# Nanobody variants against a Beijerinckiaceae aldehyde dehydrogenase

The target was an aldehyde dehydrogenase from Beijerinckiaceae, possibly a single domain of it.

Target sequence: MAEKRVVDEGNQDDMGRILGYYVYADTEIWFEDDKVSRKDGPAVITPDGVERYYVNGKEITVEVRDFFAEHRWNPKKALSTPEKVAAFQEKFCK

Starting nanobody (VHH), numbered sequentially along the chain: QVQLVESGGGLVQVGGSLRLSCVVSGSEFDGHIMGWYRQAPGKRREMVADIPTERYIYYAGSVKGRFTISRDNAKKTSYLQMNNVKPEDTGVYYCRLGISNKYWGQGTQVTVSS

The two are predicted to dock like this:
């Protein structure tokens, strides 16, 4: 199961650090098995709305956007149902 | 078992440059988050740079613009390029593999002299 981390100046994690001032403030990143990965949505969401997809540490954003277009899914709501998540996982999460 | 071996430390003059390397063995490397941390005498270990992906890279404010973290997945190696070093950069530098199951190297000493 992917772990979500929020990177900002006001958050502290298990290292006691205040994040958000390295490169990005308020960037959300999902991790699974110590790799950037998320199997039911974008694995990186920036505060200005950029969404990027990763599975098992590999960025697949372009491939995912092509997959959404092929299925005529609205990118904003593409993985909103279990059926769509299952299709995503079948395609990208072998 | 998993081993992380840092190298490249040593004596460097203020304003100078140094490149640290961390070679990983005994584990998958590609796709894993890597980081560099440092510990000065009498201080806690602090984050210097994290590289969750090649696109998203984070630096401590005290090193931003002077240090660059990078990785070579084929060589299972992470690098820390230290430029324009300052006395406060003195310490033992450790590389880290992972975020939940953290693995650490033994450390390499960096000493900045005037």

All structures and binding changes described here were computed predictions rather than experimental observations.

## 1. E28→D/R55→V/I57→T

E28→D/R55→V/I57→T scored below the starting design. Binder E28 in CDR1 had formed a salt bridge with target K35, and binder R55 in CDR2 another with target E59, while I57 had no stable partner. Aspartate shortens the reach of the first charge and valine removes the second, so both pairs may have suffered, but the variant could not be placed reliably.

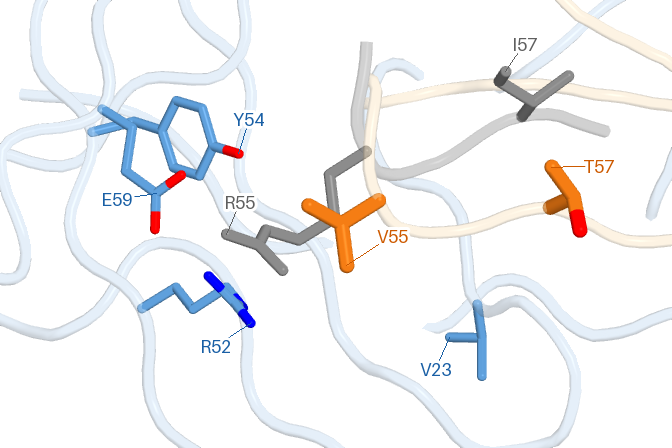
R55→V and I57→T, with old side chains in gray, new ones in orange, and target V23, R52, Y54 and E59 in blue. Here and below, any dashes link polar atoms that lie close in one sampled model; the text follows the consensus of the predictions, so the two can differ.

## 2. E28→D/T53→I/I57→P

Predicted binding was far weaker with E28→D/T53→I/I57→P than in the starting design. Binder T53 in CDR2 had rested against target V36 and Y54. Isoleucine adds bulk there and removes a hydroxyl, while proline restricts the nearby backbone. With no dependable model of the complex, neither effect could be separated from shortening the acid that paired with target K35.

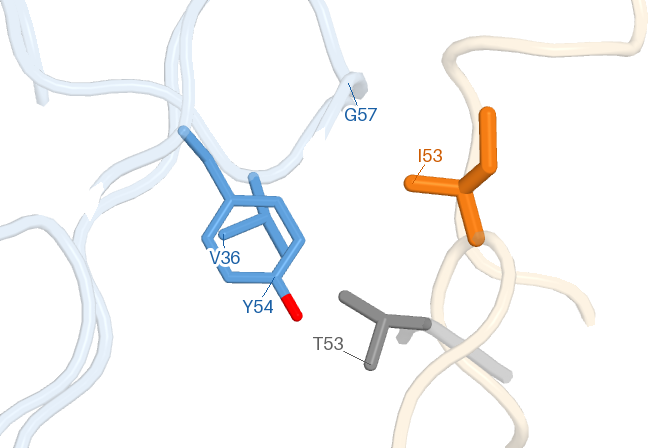
T53→I overlaid on the earlier pose, with target V36, Y54 and G57.

## 3. D30→E/R55→I/Y59→H

The calculation disfavored D30→E/R55→I/Y59→H relative to the starting design. Binder D30 had only grazed target K35, and Y59 had no consistent contact. Binder R55 had lain against target R52, despite their like charges, and paired with target E59. The new geometry was uncertain, but a second setback with a hydrophobic replacement suggested that the salt bridge was useful.

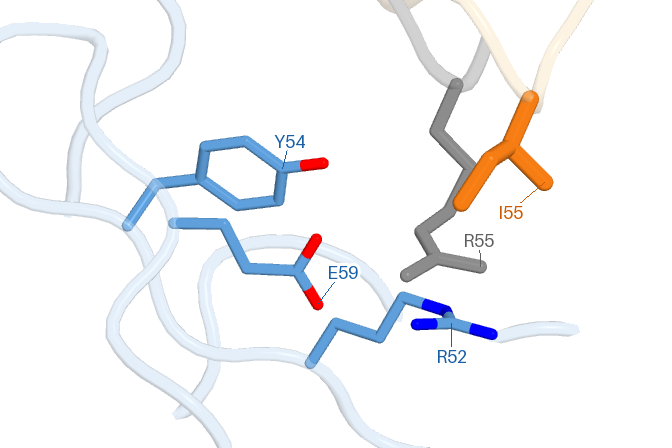
R55→I with target R52, Y54 and E59.

## 4. E28→Y/H32→N

E28→Y/H32→N was predicted to be deleterious, leaving the starting design as the running best. Tyrosine cannot reproduce the salt bridge to target K35, and asparagine offers less surface than the histidine ring that had lain against target D34 and K35. Either loss in CDR1 could have mattered, although no trustworthy pose emerged.

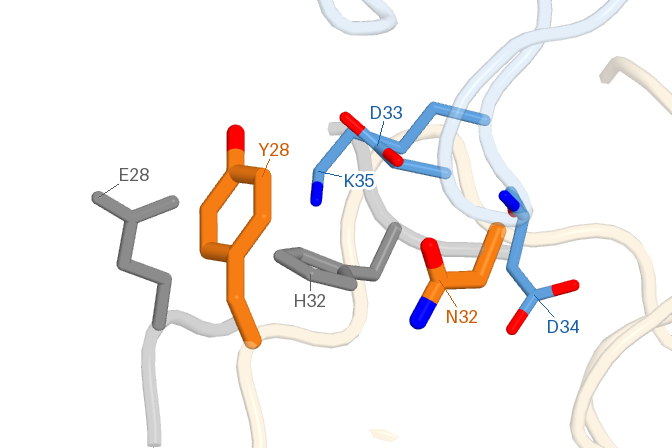
H32→N and E28→Y with target D33, D34 and K35.

## 5. G31→Y/P52→L

G31→Y/P52→L scored above the starting design and became the running best. Binder G31 had only skimmed the target, whereas tyrosine packed against target G57 and K58. Binder L52 kept proline's contact with target F31 and added Y24. Both larger side chains plausibly covered surface that had been left exposed.

The binder also moved. Its I33 gained packing against target D34 and K35, its T53 gained a hydrogen bond to target Y54, and its Y58 left target I29.

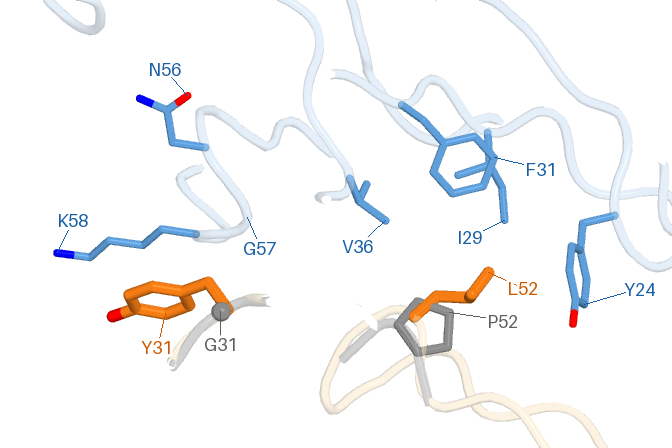
P52→L and G31→Y, with the old binder overlaid on the new pose, near target Y24, F31, G57 and K58.

## 6. I33→P/E54→K/Y56→F

Predicted binding was stronger with I33→P/E54→K/Y56→F, and all three mutations were carried forward. In a shifted pose, binder F56 lost tyrosine's hydrogen bond to target R52 but still packed against V44 and R52, exchanging contact with target Y54 for T46. Binder P33 gave up a backbone hydrogen bond to target D34 and most of isoleucine's packing, and K54 had no lasting partner. These contacts did not readily explain the gain, though proline may have stiffened CDR1 usefully.

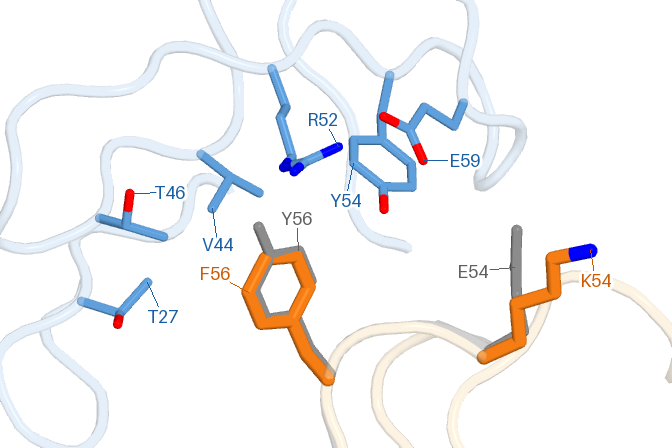
Y56→F and E54→K with target V44, T46, R52 and Y54.

## 7. H32→R/Y58→H/S100→M

H32→R/Y58→H/S100→M was strongly disfavored by the calculation against the running best, and its placement was unresolved. Arginine introduced a positive charge where binder H32 had touched target K35, and histidine shrank the ring that had met target Y24. In CDR3, methionine removed the hydroxyl through which binder S100 had bonded to target D34. Any of these could have contributed.

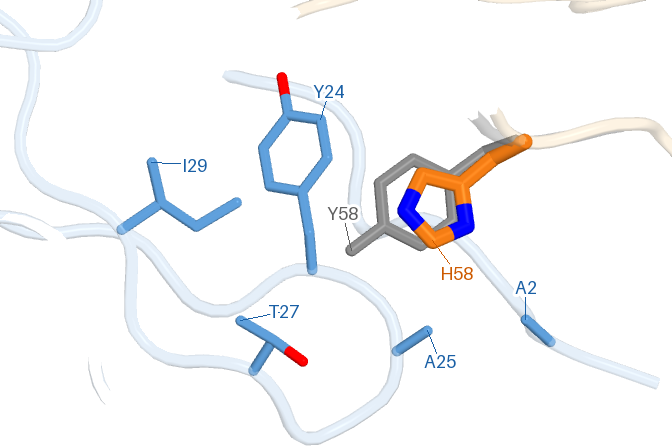
Y58→H overlaid on the earlier pose, with target Y24, A25, T27 and I29.

## 8. L52→M/T53→S/F56→P

L52→M/T53→S/F56→P scored far below the running best. Three CDR2 contacts changed together: binder L52 against target Y24 and F31, binder T53 against target V36 and Y54, and binder F56 against target V44, T46 and R52. Methionine is more flexible, serine lacks a methyl group, and proline cannot supply an aromatic face. Lost packing was a reasonable inference, with no reliable structure to confirm it.

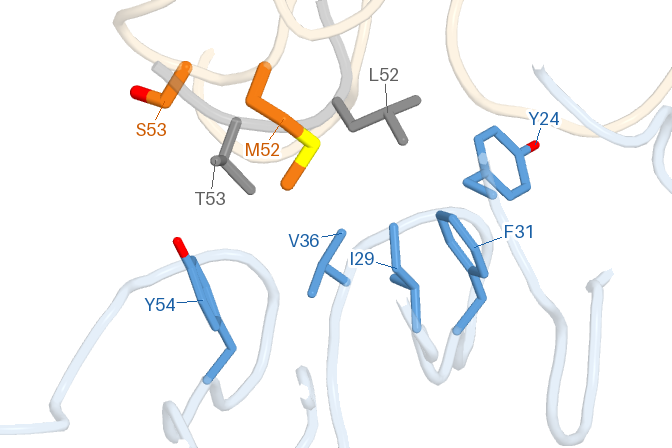
L52→M and T53→S overlaid on the earlier pose, with target Y24, F31, V36 and Y54.

## 9. T53→I/G98→P/S100→K

T53→I/G98→P/S100→K was predicted to be severely damaging and was dropped. It removed two binder hydroxyls, that of T53 bonded to target Y54 and that of S100 bonded to target D34. Replacing flexible G98 with proline might also have distorted the CDR3 backbone beside target D34. The model did not settle on a binding arrangement.

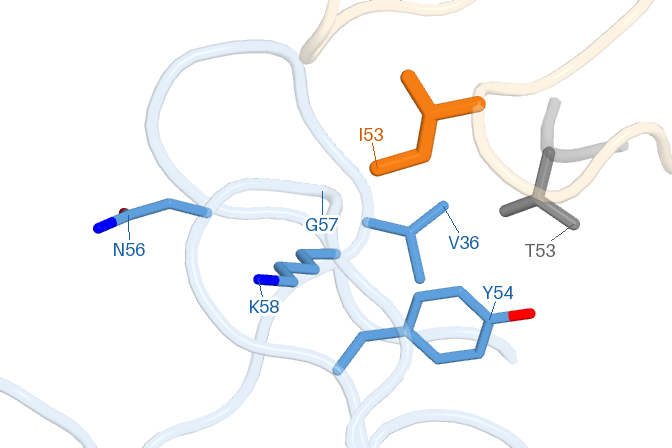
T53→I overlaid on the earlier pose, with target V36, Y54 and N56.

## 10. H32→Y/P33→T/N101→D

With H32→Y/P33→T/N101→D, predicted binding was much weaker than for the running best. Binder H32 had packed against target K35, P33 had only brushed target F31, D34 and K35, and binder N101 no longer held a stable contact. These sparse contacts did not explain so large a decline, and the new pose was uncertain. Releasing proline's constraint on CDR1 was one possibility.

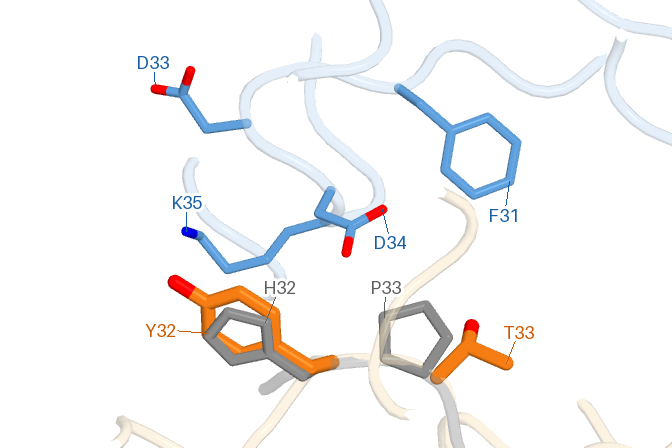
H32→Y and P33→T overlaid on the earlier pose, with target F31, D33, D34 and K35.

## 11. P33→V/G98→I/I99→V

The calculation heavily disfavored P33→V/G98→I/I99→V, so the running best stood. Binder I99 had set its side chain against target F31 and hydrogen-bonded through its backbone to target D34. A branched residue in place of the neighboring glycine could have crowded that arrangement, and CDR1 again lost its proline. Without a credible complex, the cause remained open.

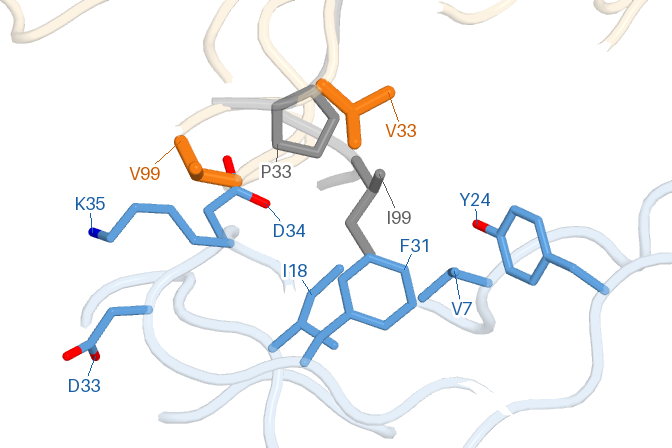
I99→V and P33→V overlaid on the earlier pose, with target Y24, F31, D34 and K35.

## 12. P33→L/Y58→E/R96→Y

P33→L/Y58→E/R96→Y was predicted to be highly deleterious and was not kept. Glutamate replaced the binder ring that had rested on target Y24, a charged substitute probably ill suited to aromatic packing. Binder P33 had made only glancing contacts and R96 no persistent ones, so those mutations may have acted through loop shape. The variant's orientation could not be established.

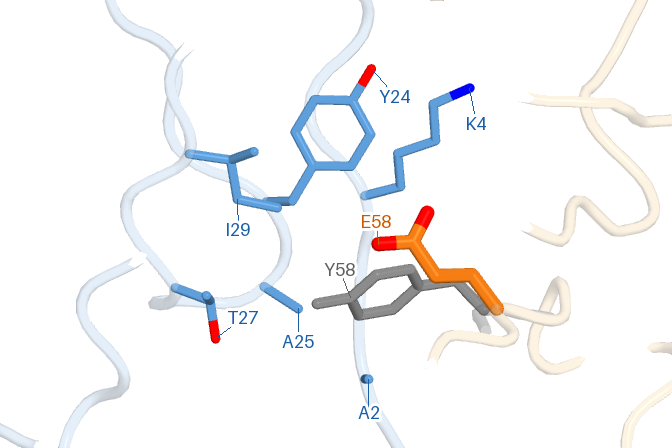
Y58→E overlaid on the earlier pose, with target K4, Y24, T27 and I29.

## 13. Y31→R/T53→G/F56→L

Y31→R/T53→G/F56→L scored far below the running best. Arginine put a positive charge where binder Y31 had met target G57 and K58, glycine deleted the side chain facing target V36 and Y54, and leucine replaced the ring against target V44, T46 and R52. Repulsion and reduced packing were both plausible, but no well-defined pose was available to distinguish them.

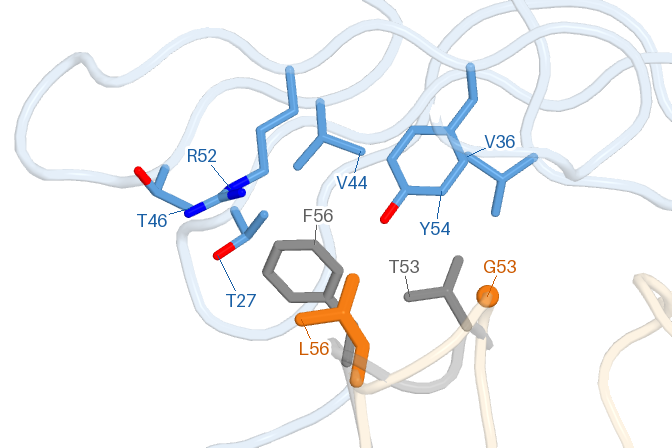
F56→L and T53→G overlaid on the earlier pose, with target V36, V44, T46, R52 and Y54.

## 14. D50→N/R55→E/S100→N

Predicted binding was far weaker after D50→N/R55→E/S100→N, and the running best was retained. In the altered pose, binder E55 hydrogen-bonded to target Y54 but sat against target E59, turning a salt bridge into a like-charge pair. Binder N100 kept the backbone bond to target D34, while its side chain bonded instead to target E3 and R5. Binder position 50 had no stable contact before or after. The new hydrogen bonds apparently did not compensate for what was lost.

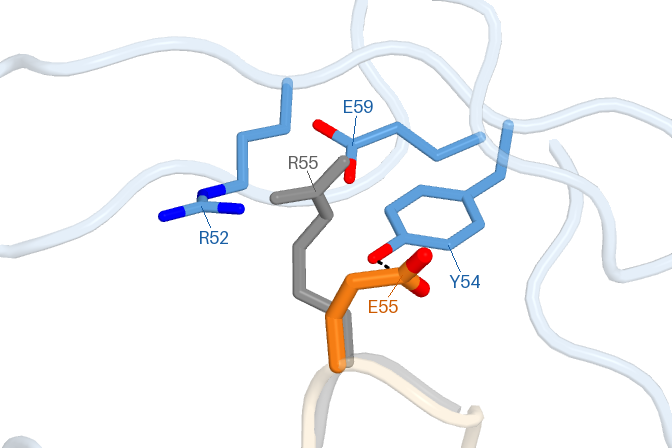
R55→E, with the old binder overlaid on the new pose, near target R52, Y54 and E59.

## 15. D30→E/H32→Y/I99→V

D30→E/H32→Y/I99→V was predicted to be advantageous and became the running best. As the binder repositioned, its Y32 packed against target D34 as well as K35, perhaps because of the larger ring. Binder V99 retained the contacts with target F31 and D34 and added packing and a backbone hydrogen bond to target R5. Binder E30 had no regular partner.

Each mutation had appeared in a disfavored combination (variants 3, 10 and 11), which showed why a combined result cannot be assigned to each member.

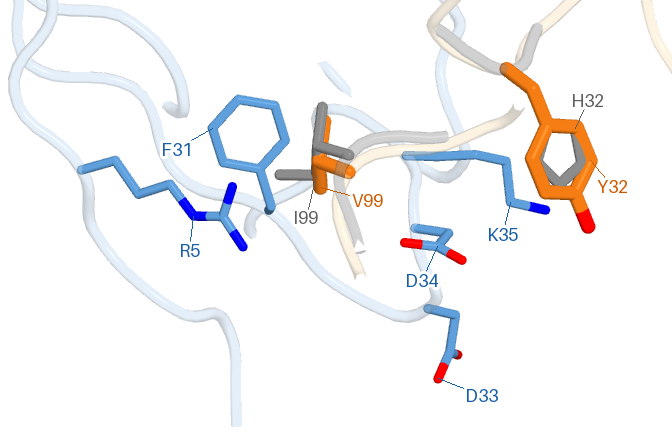
I99→V and H32→Y, with the old binder overlaid on the new pose, near target R5, F31, D34 and K35.

## 16. L52→H/Y58→F/Y103→N

L52→H/Y58→F/Y103→N scored below the running best. Binder H52 still met target F31, though its polar ring may have suited that hydrophobic partner less than leucine did. Binder Y58 had by then settled against target V7, D8 and E9, whereas F58, lacking the hydroxyl, lay against target V23 and I29 in a changed pose. Binder position 103 only grazed target D34 either way.

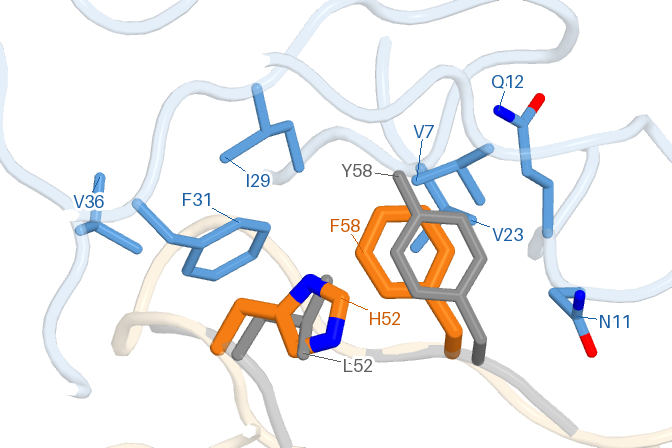
Y58→F and L52→H with target V7, V23, I29 and F31.

## 17. M34→I/F56→E/N101→D

The calculation favored M34→I/F56→E/N101→D, and all three mutations entered the running best. Binder F56 had packed against target V44, T46 and R52, whereas glutamate formed a salt bridge with R52 and touched target I29. It may also have eased the repulsion between target R52 and binder R55. The pose moved, and binder T53 lost its hydrogen bond to target Y54. Binder I34 and D101 made no sustained contacts, but indirect contributions could not be excluded.

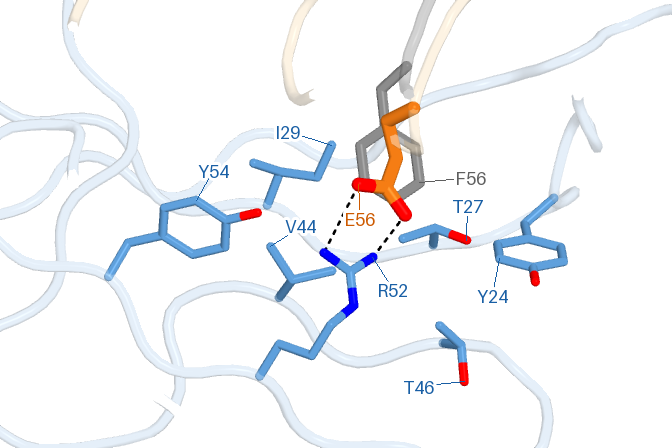
F56→E with target I29, V44, T46, R52 and Y54.

## 18. Y32→D/Y58→P/L97→I

Y32→D/Y58→P/L97→I was predicted to be very damaging relative to the running best. Aspartate placed a negative charge where binder Y32 had lain against target D34 and K35, and proline removed the ring covering target V7, E9 and V23. Binder L97 had scarcely reached target D34. Losing two aromatic contacts was a likely cause, although the complex could not be modelled with confidence.

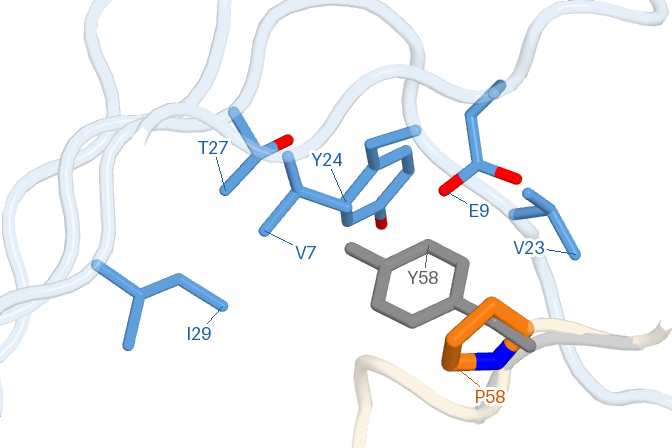
Y58→P overlaid on the earlier pose, with target V7, E9 and V23.

## Final design and target preferences

Variant 17 was the best overall, with predicted binding far stronger than at the start and an interface modelled with moderate confidence. It accumulated the mutations of variants 5, 6, 15 and 17.

Final sequence: QVQLVESGGGLVQVGGSLRLSCVVSGSEFEYYPIGWYRQAPGKRREMVADILTKREIYYAGSVKGRFTISRDNAKKTSYLQMNNVKPEDTGVYYCRLGVSDKYWGQGTQVTVSS

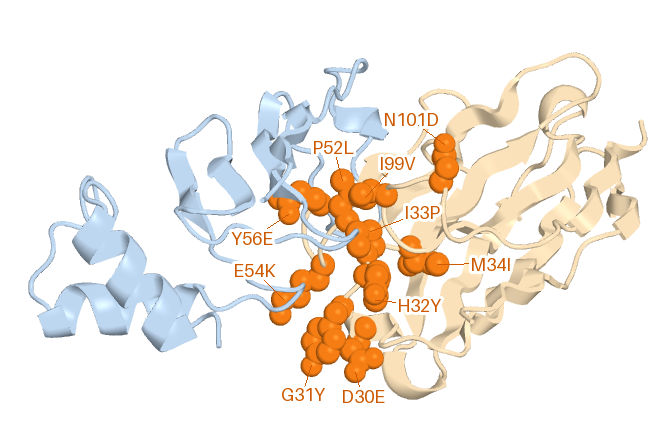
The final complex, with the target in pale blue, the binder in pale orange, and side chains that differ from the start as orange spheres.

In CDR1, the predictions favored aromatic packing, with binder Y31 against target G57 and K58 and binder Y32 against target D34 and K35. In CDR3, they favored a compact hydrophobic residue at 99 against target F31 and serine at 100. Both backbones hydrogen-bonded to target D34, as did the serine hydroxyl.

In CDR2, the preferred pattern was leucine at 52 against target F31, threonine at 53 against target V36 and Y54, and tyrosine at 58 against target V7, E9 and V23. Target R52 was met by binder R55, which packed against it, and binder E56, which supplied the opposite charge.

The predictions disfavored combinations that replaced binder T53, R55, Y58 or S100, put a charge at 32, removed P33 once present, enlarged G98, or introduced proline at 56 to 58. No mutation was tested alone, so these preferences are best applied as a set.